# Designing a nanobody against an Amycolatopsis DUF4440 protein

The target is a DUF4440 domain-containing protein from Amycolatopsis, and the sequence here may cover just one domain.

Target sequence: MTTTESGTSSREADIEAIKQVIADFQYAHANQLVDEYMSLFKKDAIATMAGGKVLLGHDELIGHVRTAYARKSEGVSTYELVHLQFIRPDVAAVKLHQVHTSDTDDDLRNEGTPLWILTREEDGRWWLAATQNTPVLKD

The binder, a 117-residue nanobody, meets a mostly helical surface using its three binding loops (CDR1, CDR2 and CDR3) and part of its framework.

Starting nanobody: QVQLQESGGGLVQPGGSLRLSCAASGSTSSINAMGWYRQAPGKQRELVAAILSNGRTAYADSVKGRFTISRDNAKNTVYLQMNSLKPEDTAVYYCTAFVGETSEFYWGQGTQVTVSS

The predicted pose of the binder on its target:
Amino acid sequence: MTTTESGTSSREADIEAIKQVIADFQYAHANQLVDEYMSLFKKDAIATMAGGKVLLGHDELIGHVRTAYARKSEGVSTYELVHLQFIRPDVAAVKLHQVHTSDTDDDLRNEGTPLWILTREEDGRWWLAATQNTPVLKD
Amino acid sequence: QVQLQESGGGLVQPGGSLRLSCAASGSTSSINAMGWYRQAPGKQRELVAAILSNGRTAYADSVKGRFTISRDNAKNTVYLQMNSLKPEDTAVYYCTAFVGETSEFYWGQGTQVTVSS
Repeated sequence: MTTTESGTSSREADIEAIKQVIADFQYAHANQLVDEYMSLFKKDAIATMAGGKVLLGHDELIGHVRTAYARKSEGVSTYELVHLQFIRPDVAAVKLHQVHTSDTDDDLRNEGTPLWILTREEDGRWWLAATQNTPVLKD
Repeated sequence: QVQLQESGGGLVQPGGSLRLSCAASGSTSSINAMGWYRQAPGKQRELVAAILSNGRTAYADSVKGRFTISRDNAKNTVYLQMNSLKPEDTAVYYCTAFVGETSEFYWGQGTQVTVSS
């Protein structure tokens, strides 16, 4: 049964949809798929990258992503769901733990603690509305 | 925890067609994306086609317009229709499945595709 019973926008369905956004983000990032990455973001989404670069809206975000993906990626990034909180029925905050490990140097490992805000829009989909990543400092 | 079995590879003349199939078994409900990679001798493995959990498809530039990925969710099977095959498509094709919850890629054993006169 592809549609849930009464309560199709139930909490359970929303949790699964958000997890699918996380999975699609990881897949698109791992394979450097610009269009698939961008398809997860609202047109007016805002982002701050781990290095502090601020990107406002699709035009700035896609410019950044195209440049970043044109450089060959040396490693794998994973995004583990740490916590999912519904601020409102159609607004969610997601805390992630991001790990990047180099292909060529097992000692090169970077971590981040992204915060994502997602909204469920009139199309019934959950979209990335805001993202912020904070790097974990190494000692 | 996910096993993948490819089929449909073989020898074909340039301009010909093949259809690859990949059946998933095991913990298939946790699969978010499936796709195909290929590796020619002496080259790095490359993504050929993918289908994400939201139904979006992605293709390598070299195969756009010639290859089509599709999925039968009821059978946990993904297909790669390969038309207008060229000698440079010669490679071992690997089915892949991605489980987002564990960030794991699963790989099949591969199926050989050879395009040659």

Numbering runs sequentially along each chain rather than following an antibody scheme, and every substitution is in the nanobody. All structures and outcomes are computed, and none has been confirmed by experiment. Each design is built on, and compared with, the best design so far.

## Design 1: N32→T/G100→T

N32 in CDR1 rests against target A23, while the backbone of G100 in CDR3 hydrogen-bonds to target Q26. What happens with threonine at both positions?

Prediction: Binding is much weaker, and no reliable complex emerges. Branched threonine may restrict a backbone shape that glycine allows, but either substitution could be responsible.

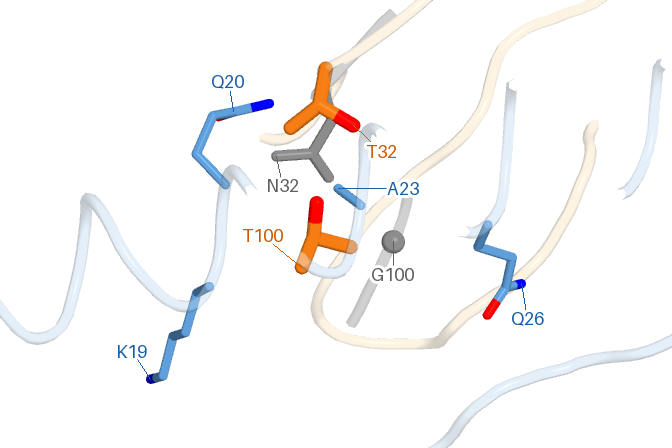
N32→T/G100→T near target K19, Q20, A23 and Q26, with old side chains gray, new ones orange and target residues blue. These views use one predicted model apiece and draw its polar contacts as dashes; the text follows the consensus of the predictions, so the two can differ.

## Design 2: R56→Q

R56 in CDR2 lies against target S39 and hydrogen-bonds to it. Can glutamine do the same job?

Prediction: The calculation strongly disfavors it and finds no dependable placement. Glutamine is shorter and neutral, so it probably suits the nearby acidic target residues D35 and E36 less well.

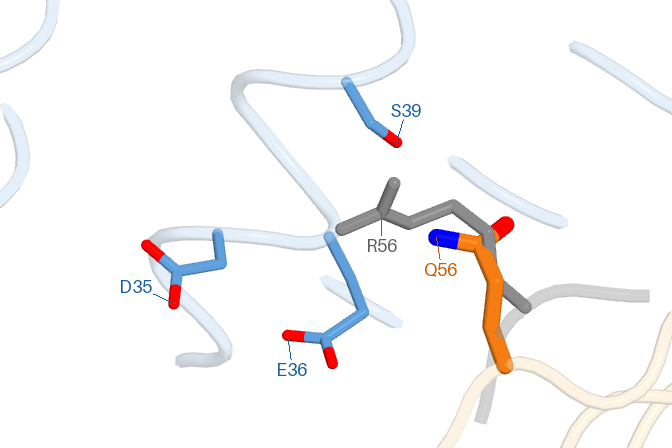
R56→Q beside target D35, E36 and S39.

## Design 3: E104→R/F105→M

In CDR3, E104 has no lasting target contact, and F105 packs against target Y27 and A30. How does a charge reversal fare alongside an aromatic ring exchanged for a flexible chain?

Prediction: Binding is about the same, and the pair is not kept. R104 makes no stable contact either, and M105 retains only Y27. Hydrogen bonds from the S53 backbone and N54 to target D24 disappear, as does the G100 bond to target Q26. The contacts do not show what offsets these losses.

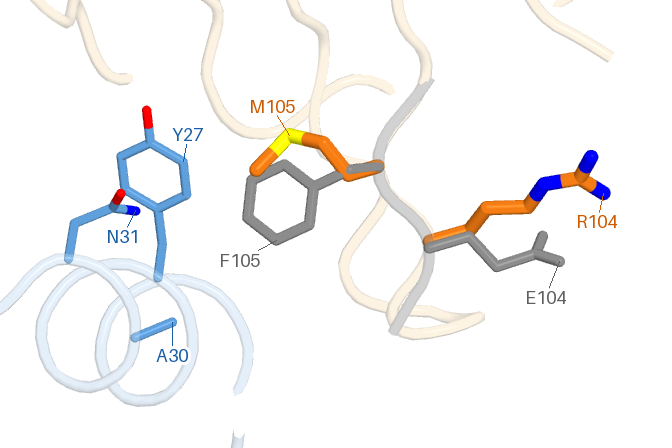
E104→R/F105→M with target Y27, A30 and N31.

## Design 4: R56→G/E101→L

R56 bonds to target S39, whereas E101 in CDR3 only grazes target K19. What follows when both charges go?

Prediction: The pair is heavily disfavored, leaving the binding position uncertain. Losing arginine may be enough, as in design 2, though the effect of L101 cannot be separated out.

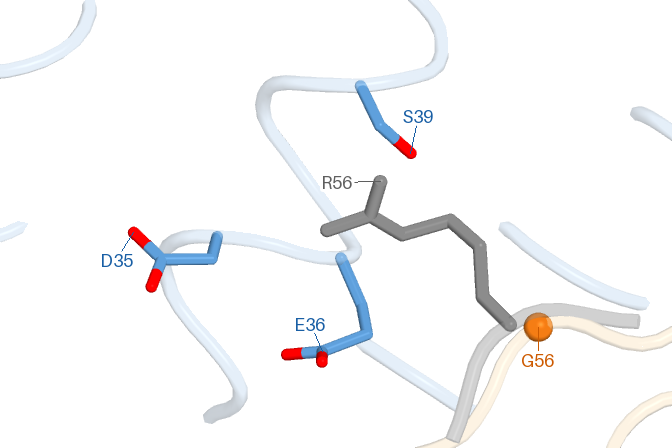
R56→G laid onto the earlier design's pose, near target D35, E36 and S39.

## Design 5: S103→L

S103 in CDR3 hydrogen-bonds to target Q26 and touches target T78. How does a larger, nonpolar side chain compare?

Prediction: Binding is weaker. Leucine packs against both residues but cannot make serine's side-chain hydrogen bond, and the same three bonds vanish as in design 3. Its bulk may nudge the nanobody out of position.

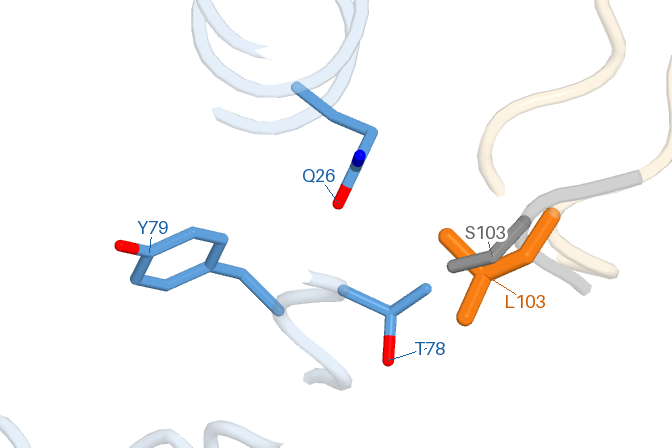
S103→L beside target Q26, T78 and Y79.

## Design 6: F105→E

The F105 ring sits against target Y27 and A30. What does a carboxylate do there?

Prediction: Binding is far weaker, with no convincing arrangement of the two proteins. A charge is probably a poor partner for this largely nonpolar patch.

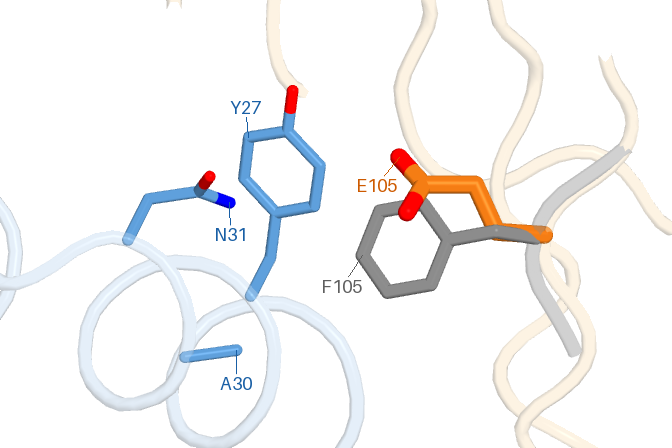
F105→E near target Y27, A30 and N31.

## Design 7: F105→M

Methionine again replaces the ring touching target Y27 and A30, this time with E104 unchanged. What does it do alone?

Prediction: It is strongly disfavored, and no reliable complex forms in the model. A flat ring may fit Y27 better, yet design 3 tolerates methionine. R104 appears to compensate there, for reasons the contacts do not reveal.

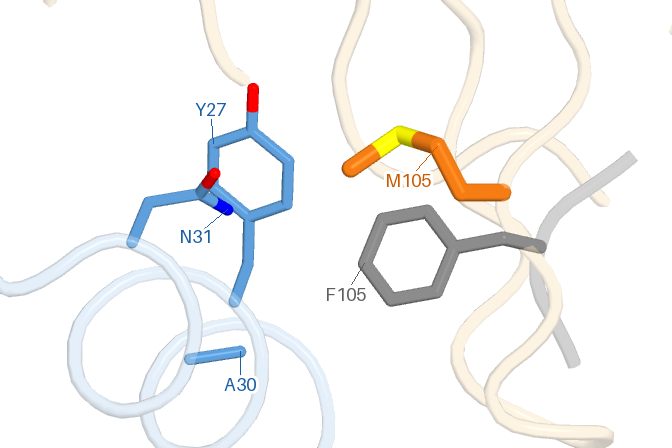
F105→M near target Y27, A30 and N31.

## Design 8: F98→L

F98 in CDR3 spans target A23, Q26 and Y27. Is leucine an equivalent hydrophobic residue here?

Prediction: Binding is much weaker, and the placement is uncertain. Shorter, branched leucine may be unable to cover the same stretch of helix.

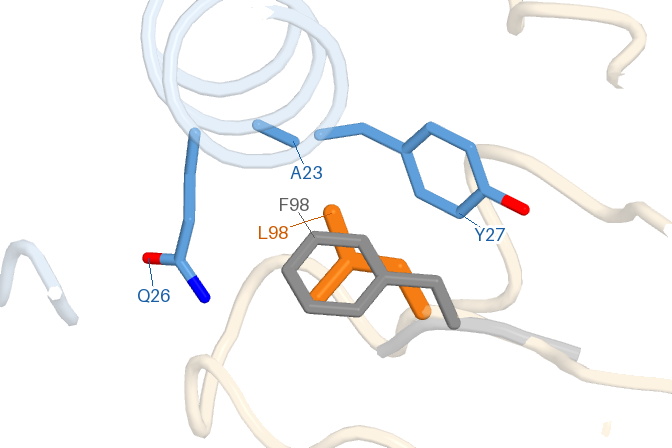
F98→L beside target A23, Q26 and Y27.

## Design 9: N54→F

N54 in CDR2 hydrogen-bonds to target D24. What comes of trading that bond for an aromatic ring?

Prediction: Binding is much stronger, and this becomes the best design so far. F54 packs against target Q20 and V21, while R56 gains contact with target E36 and A58 leaves target L33. Burying nonpolar surface probably outweighs a hydrogen bond that water could also supply.

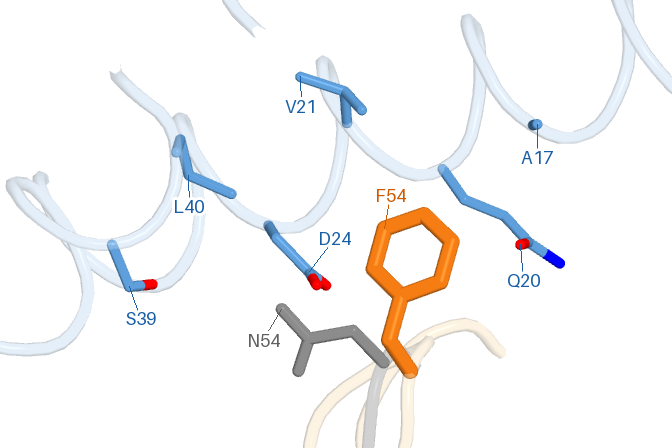
N54→F among target A17, Q20, V21, D24, S39 and L40.

## Design 10: F98→M

With F54 in place, attention returns to the ring that starts out against target A23, Q26 and Y27. Can unbranched methionine stand in?

Prediction: The calculation disfavors it by a wide margin and gives no trustworthy placement. In this version of the nanobody, the rigid ring may be needed to seat CDR3.

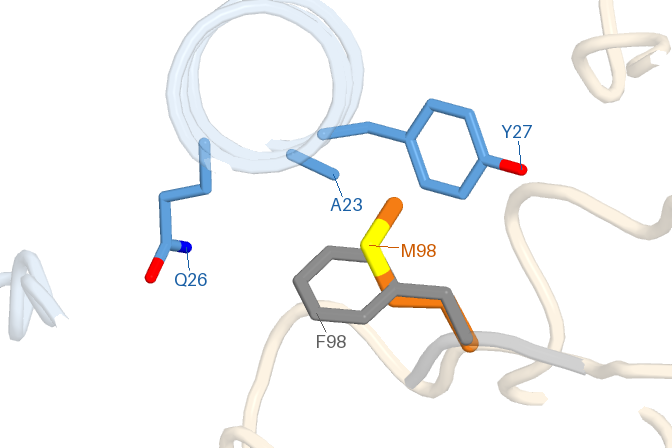
F98→M laid onto the earlier design's pose, near target A23, Q26 and Y27.

## Design 11: A33→P

A33 in CDR1 touches target Y27. What does proline, with its constrained backbone, do here?

Prediction: Binding is stronger, so P33 joins F54 in the best design so far. Proline contacts both target A23 and Y27. New hydrogen bonds link S30 to target E16 and the G35 backbone to target Y27, and framework Y37 packs against target N31.

In exchange, N32 leaves target A23, L52 leaves target Y27, and G100 loses its bond to target Q26. Proline likely adds nonpolar contact while holding CDR1 in a shape that suits the helix.

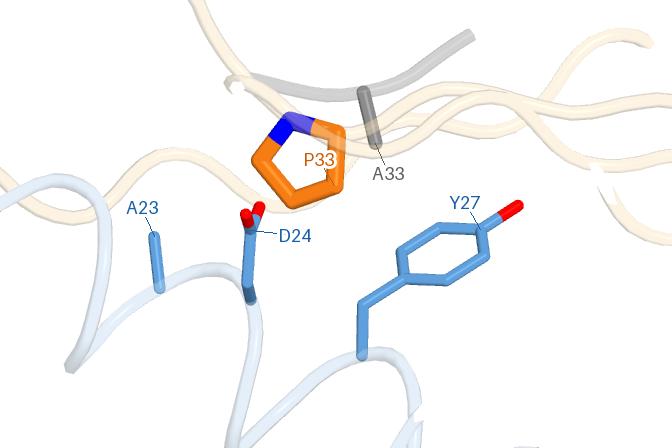
A33→P beside target A23, D24 and Y27.

## Design 12: L52→E/F105→D

L52 in CDR2 lies against target D24 and E36, and F105 against target Y27 and A30. How are two acidic replacements received?

Prediction: They are strongly disfavored, with no dependable complex. E52 would face like charges, and D105 resembles the glutamate of design 6. Either could account for the result.

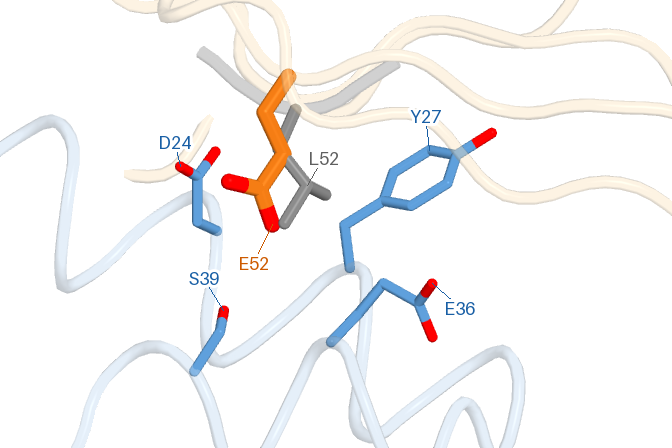
L52→E laid onto the earlier design's pose, near target D24, Y27, E36 and S39.

## Design 13: S103→E

S103 now only brushes target Q26, Y79 and E80. What does a longer, charged side chain bring?

Prediction: Binding is far weaker, even though E103 forms a salt bridge with target K19. R56 gains target D35 and F105 gains target Q26, but Y37, F54 and F98 lose their packing against target N31, D24 and Q26, respectively. As with leucine, a larger residue seems to shift the fit.

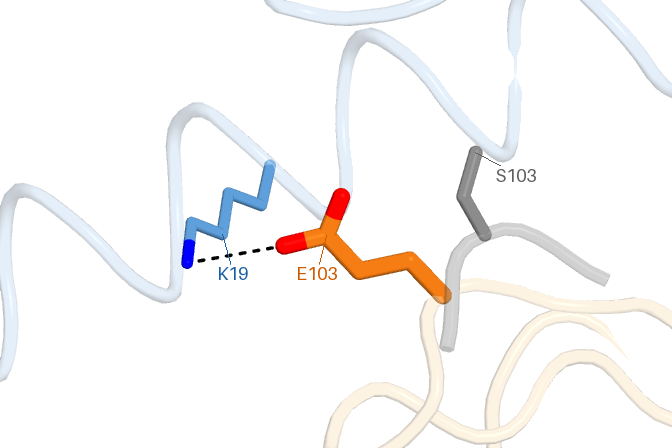
S103→E near target K19, with the old binder laid onto the new pose.

## Design 14: F98→M

In the nanobody carrying P33 and F54, F98 touches target A23 and Q26. How does methionine fare in this setting?

Prediction: Binding is essentially unchanged, and the substitution is not adopted. M98 contacts target Q26 and Y27, the I31 backbone bonds to target Q20, and E101 forms a salt bridge with target K19. F54 loses contact with target D24. Since only P33 distinguishes this from design 10, proline appears to make methionine tolerable.

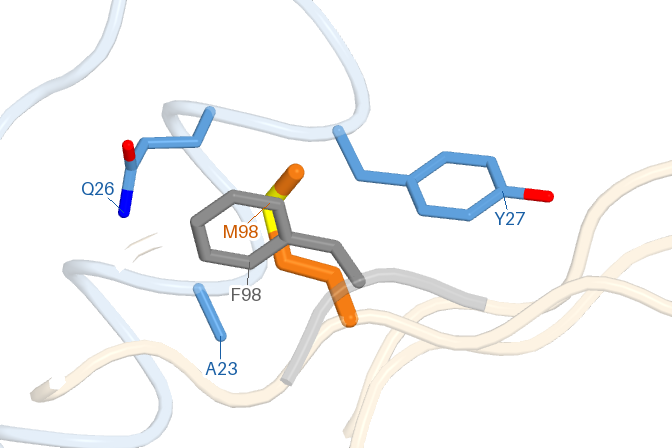
F98→M beside target A23, Q26 and Y27.

## Design 15: T28→V

T28 in CDR1 makes no consistent contact with the target. Does swapping its hydroxyl for a methyl group matter?

Prediction: Binding is much weaker. V28 has no consistent contact either, and F54 leaves target D24. Design 14 loses that contact without penalty, so the contacts do not explain this drop.

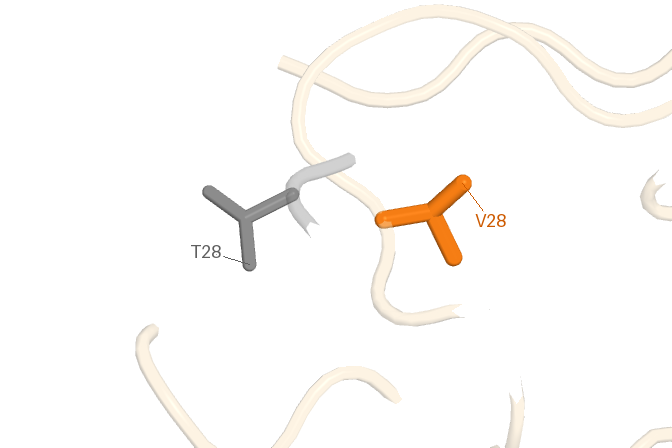
T28→V, with no target residue close enough to be drawn.

## Design 16: F98→M/V99→T

F98 touches target A23 and Q26, while its CDR3 neighbor V99 has no regular partner on the target. What happens when both change?

Prediction: The pair is favored and carried into the best design so far. M98 contacts target Q26 and Y27, and T99 just grazes target A23. The S30 backbone bonds to target E16 and R56 reaches target D35, although F54 leaves target D24 and E101 approaches the like charge of target E16.

Because M98 alone is neutral in design 14, T99 seems to tip the balance, perhaps through loop shape. It is untested without M98.

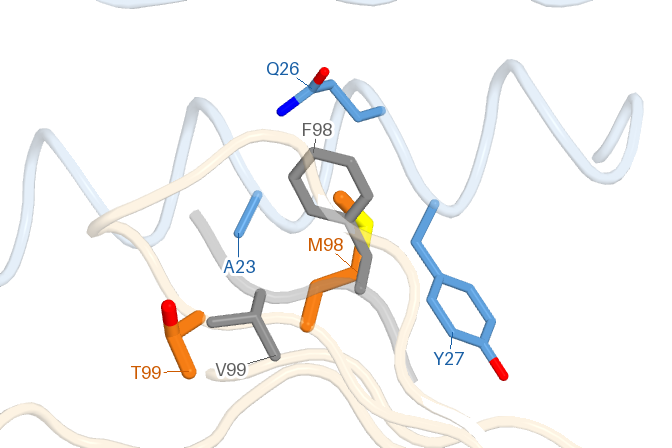
F98→M/V99→T beside target A23, Q26 and Y27.

## Design 17: G35→D/F105→I

The backbone of G35 in CDR1 hydrogen-bonds to target Y27, and F105 packs against the same tyrosine. How do aspartate and isoleucine suit these places?

Prediction: Binding is far weaker, with no reliable placement. Aspartate may crowd the tyrosine, and isoleucine may cover it less well than a ring, but their effects cannot be told apart.

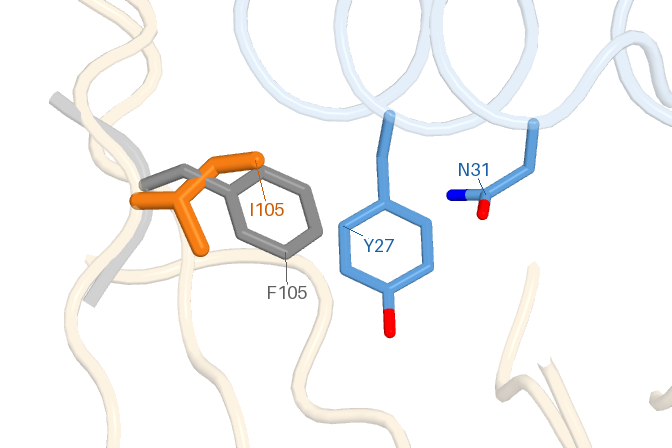
F105→I laid onto the earlier design's pose, near target Y27 and N31.

## What the predictions favor at this site

The best overall is design 16, carrying A33→P/N54→F/F98→M/V99→T. Its modelled interface is confident, and its predicted binding is much stronger than that of the starting nanobody.

Final nanobody: QVQLQESGGGLVQPGGSLRLSCAASGSTSSINPMGWYRQAPGKQRELVAAILSFGRTAYADSVKGRFTISRDNAKNTVYLQMNSLKPEDTAVYYCTAMTGETSEFYWGQGTQVTVSS

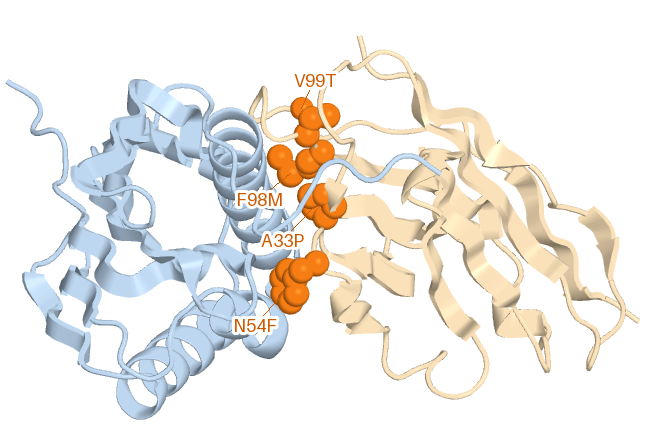
The final complex, with the target pale blue, the nanobody pale orange and side chains that differ from the start as orange spheres.

The predictions favor close, largely nonpolar packing around target Y27. The nanobody's P33, A50, M98 and F105 provide it, while the G35 backbone and T96 hydrogen-bond to the tyrosine. Phenylalanine is the safest choice at 105. Methionine at 98 is tolerated once P33 is present and favored when T99 joins it.

In CDR2, the calculation prefers an aromatic ring at 54, which ends up against target L40 and R125. It also favors long, positive R56, which lies along target D35, E36 and S39 and forms a salt bridge with E36. Around these, S53 bonds to target D24, S30 to target E16 and framework Y37 to target N31, while E101 pairs with target K19.

The results argue against acidic residues at 105, leucine at 98, removing arginine at 56 and enlarging serine at 103, even to gain a salt bridge. The doubts about E52 and D35 in the nanobody rest only on paired substitutions. Positions without steady contacts also deserve care, since T28→V alone sharply weakens predicted binding.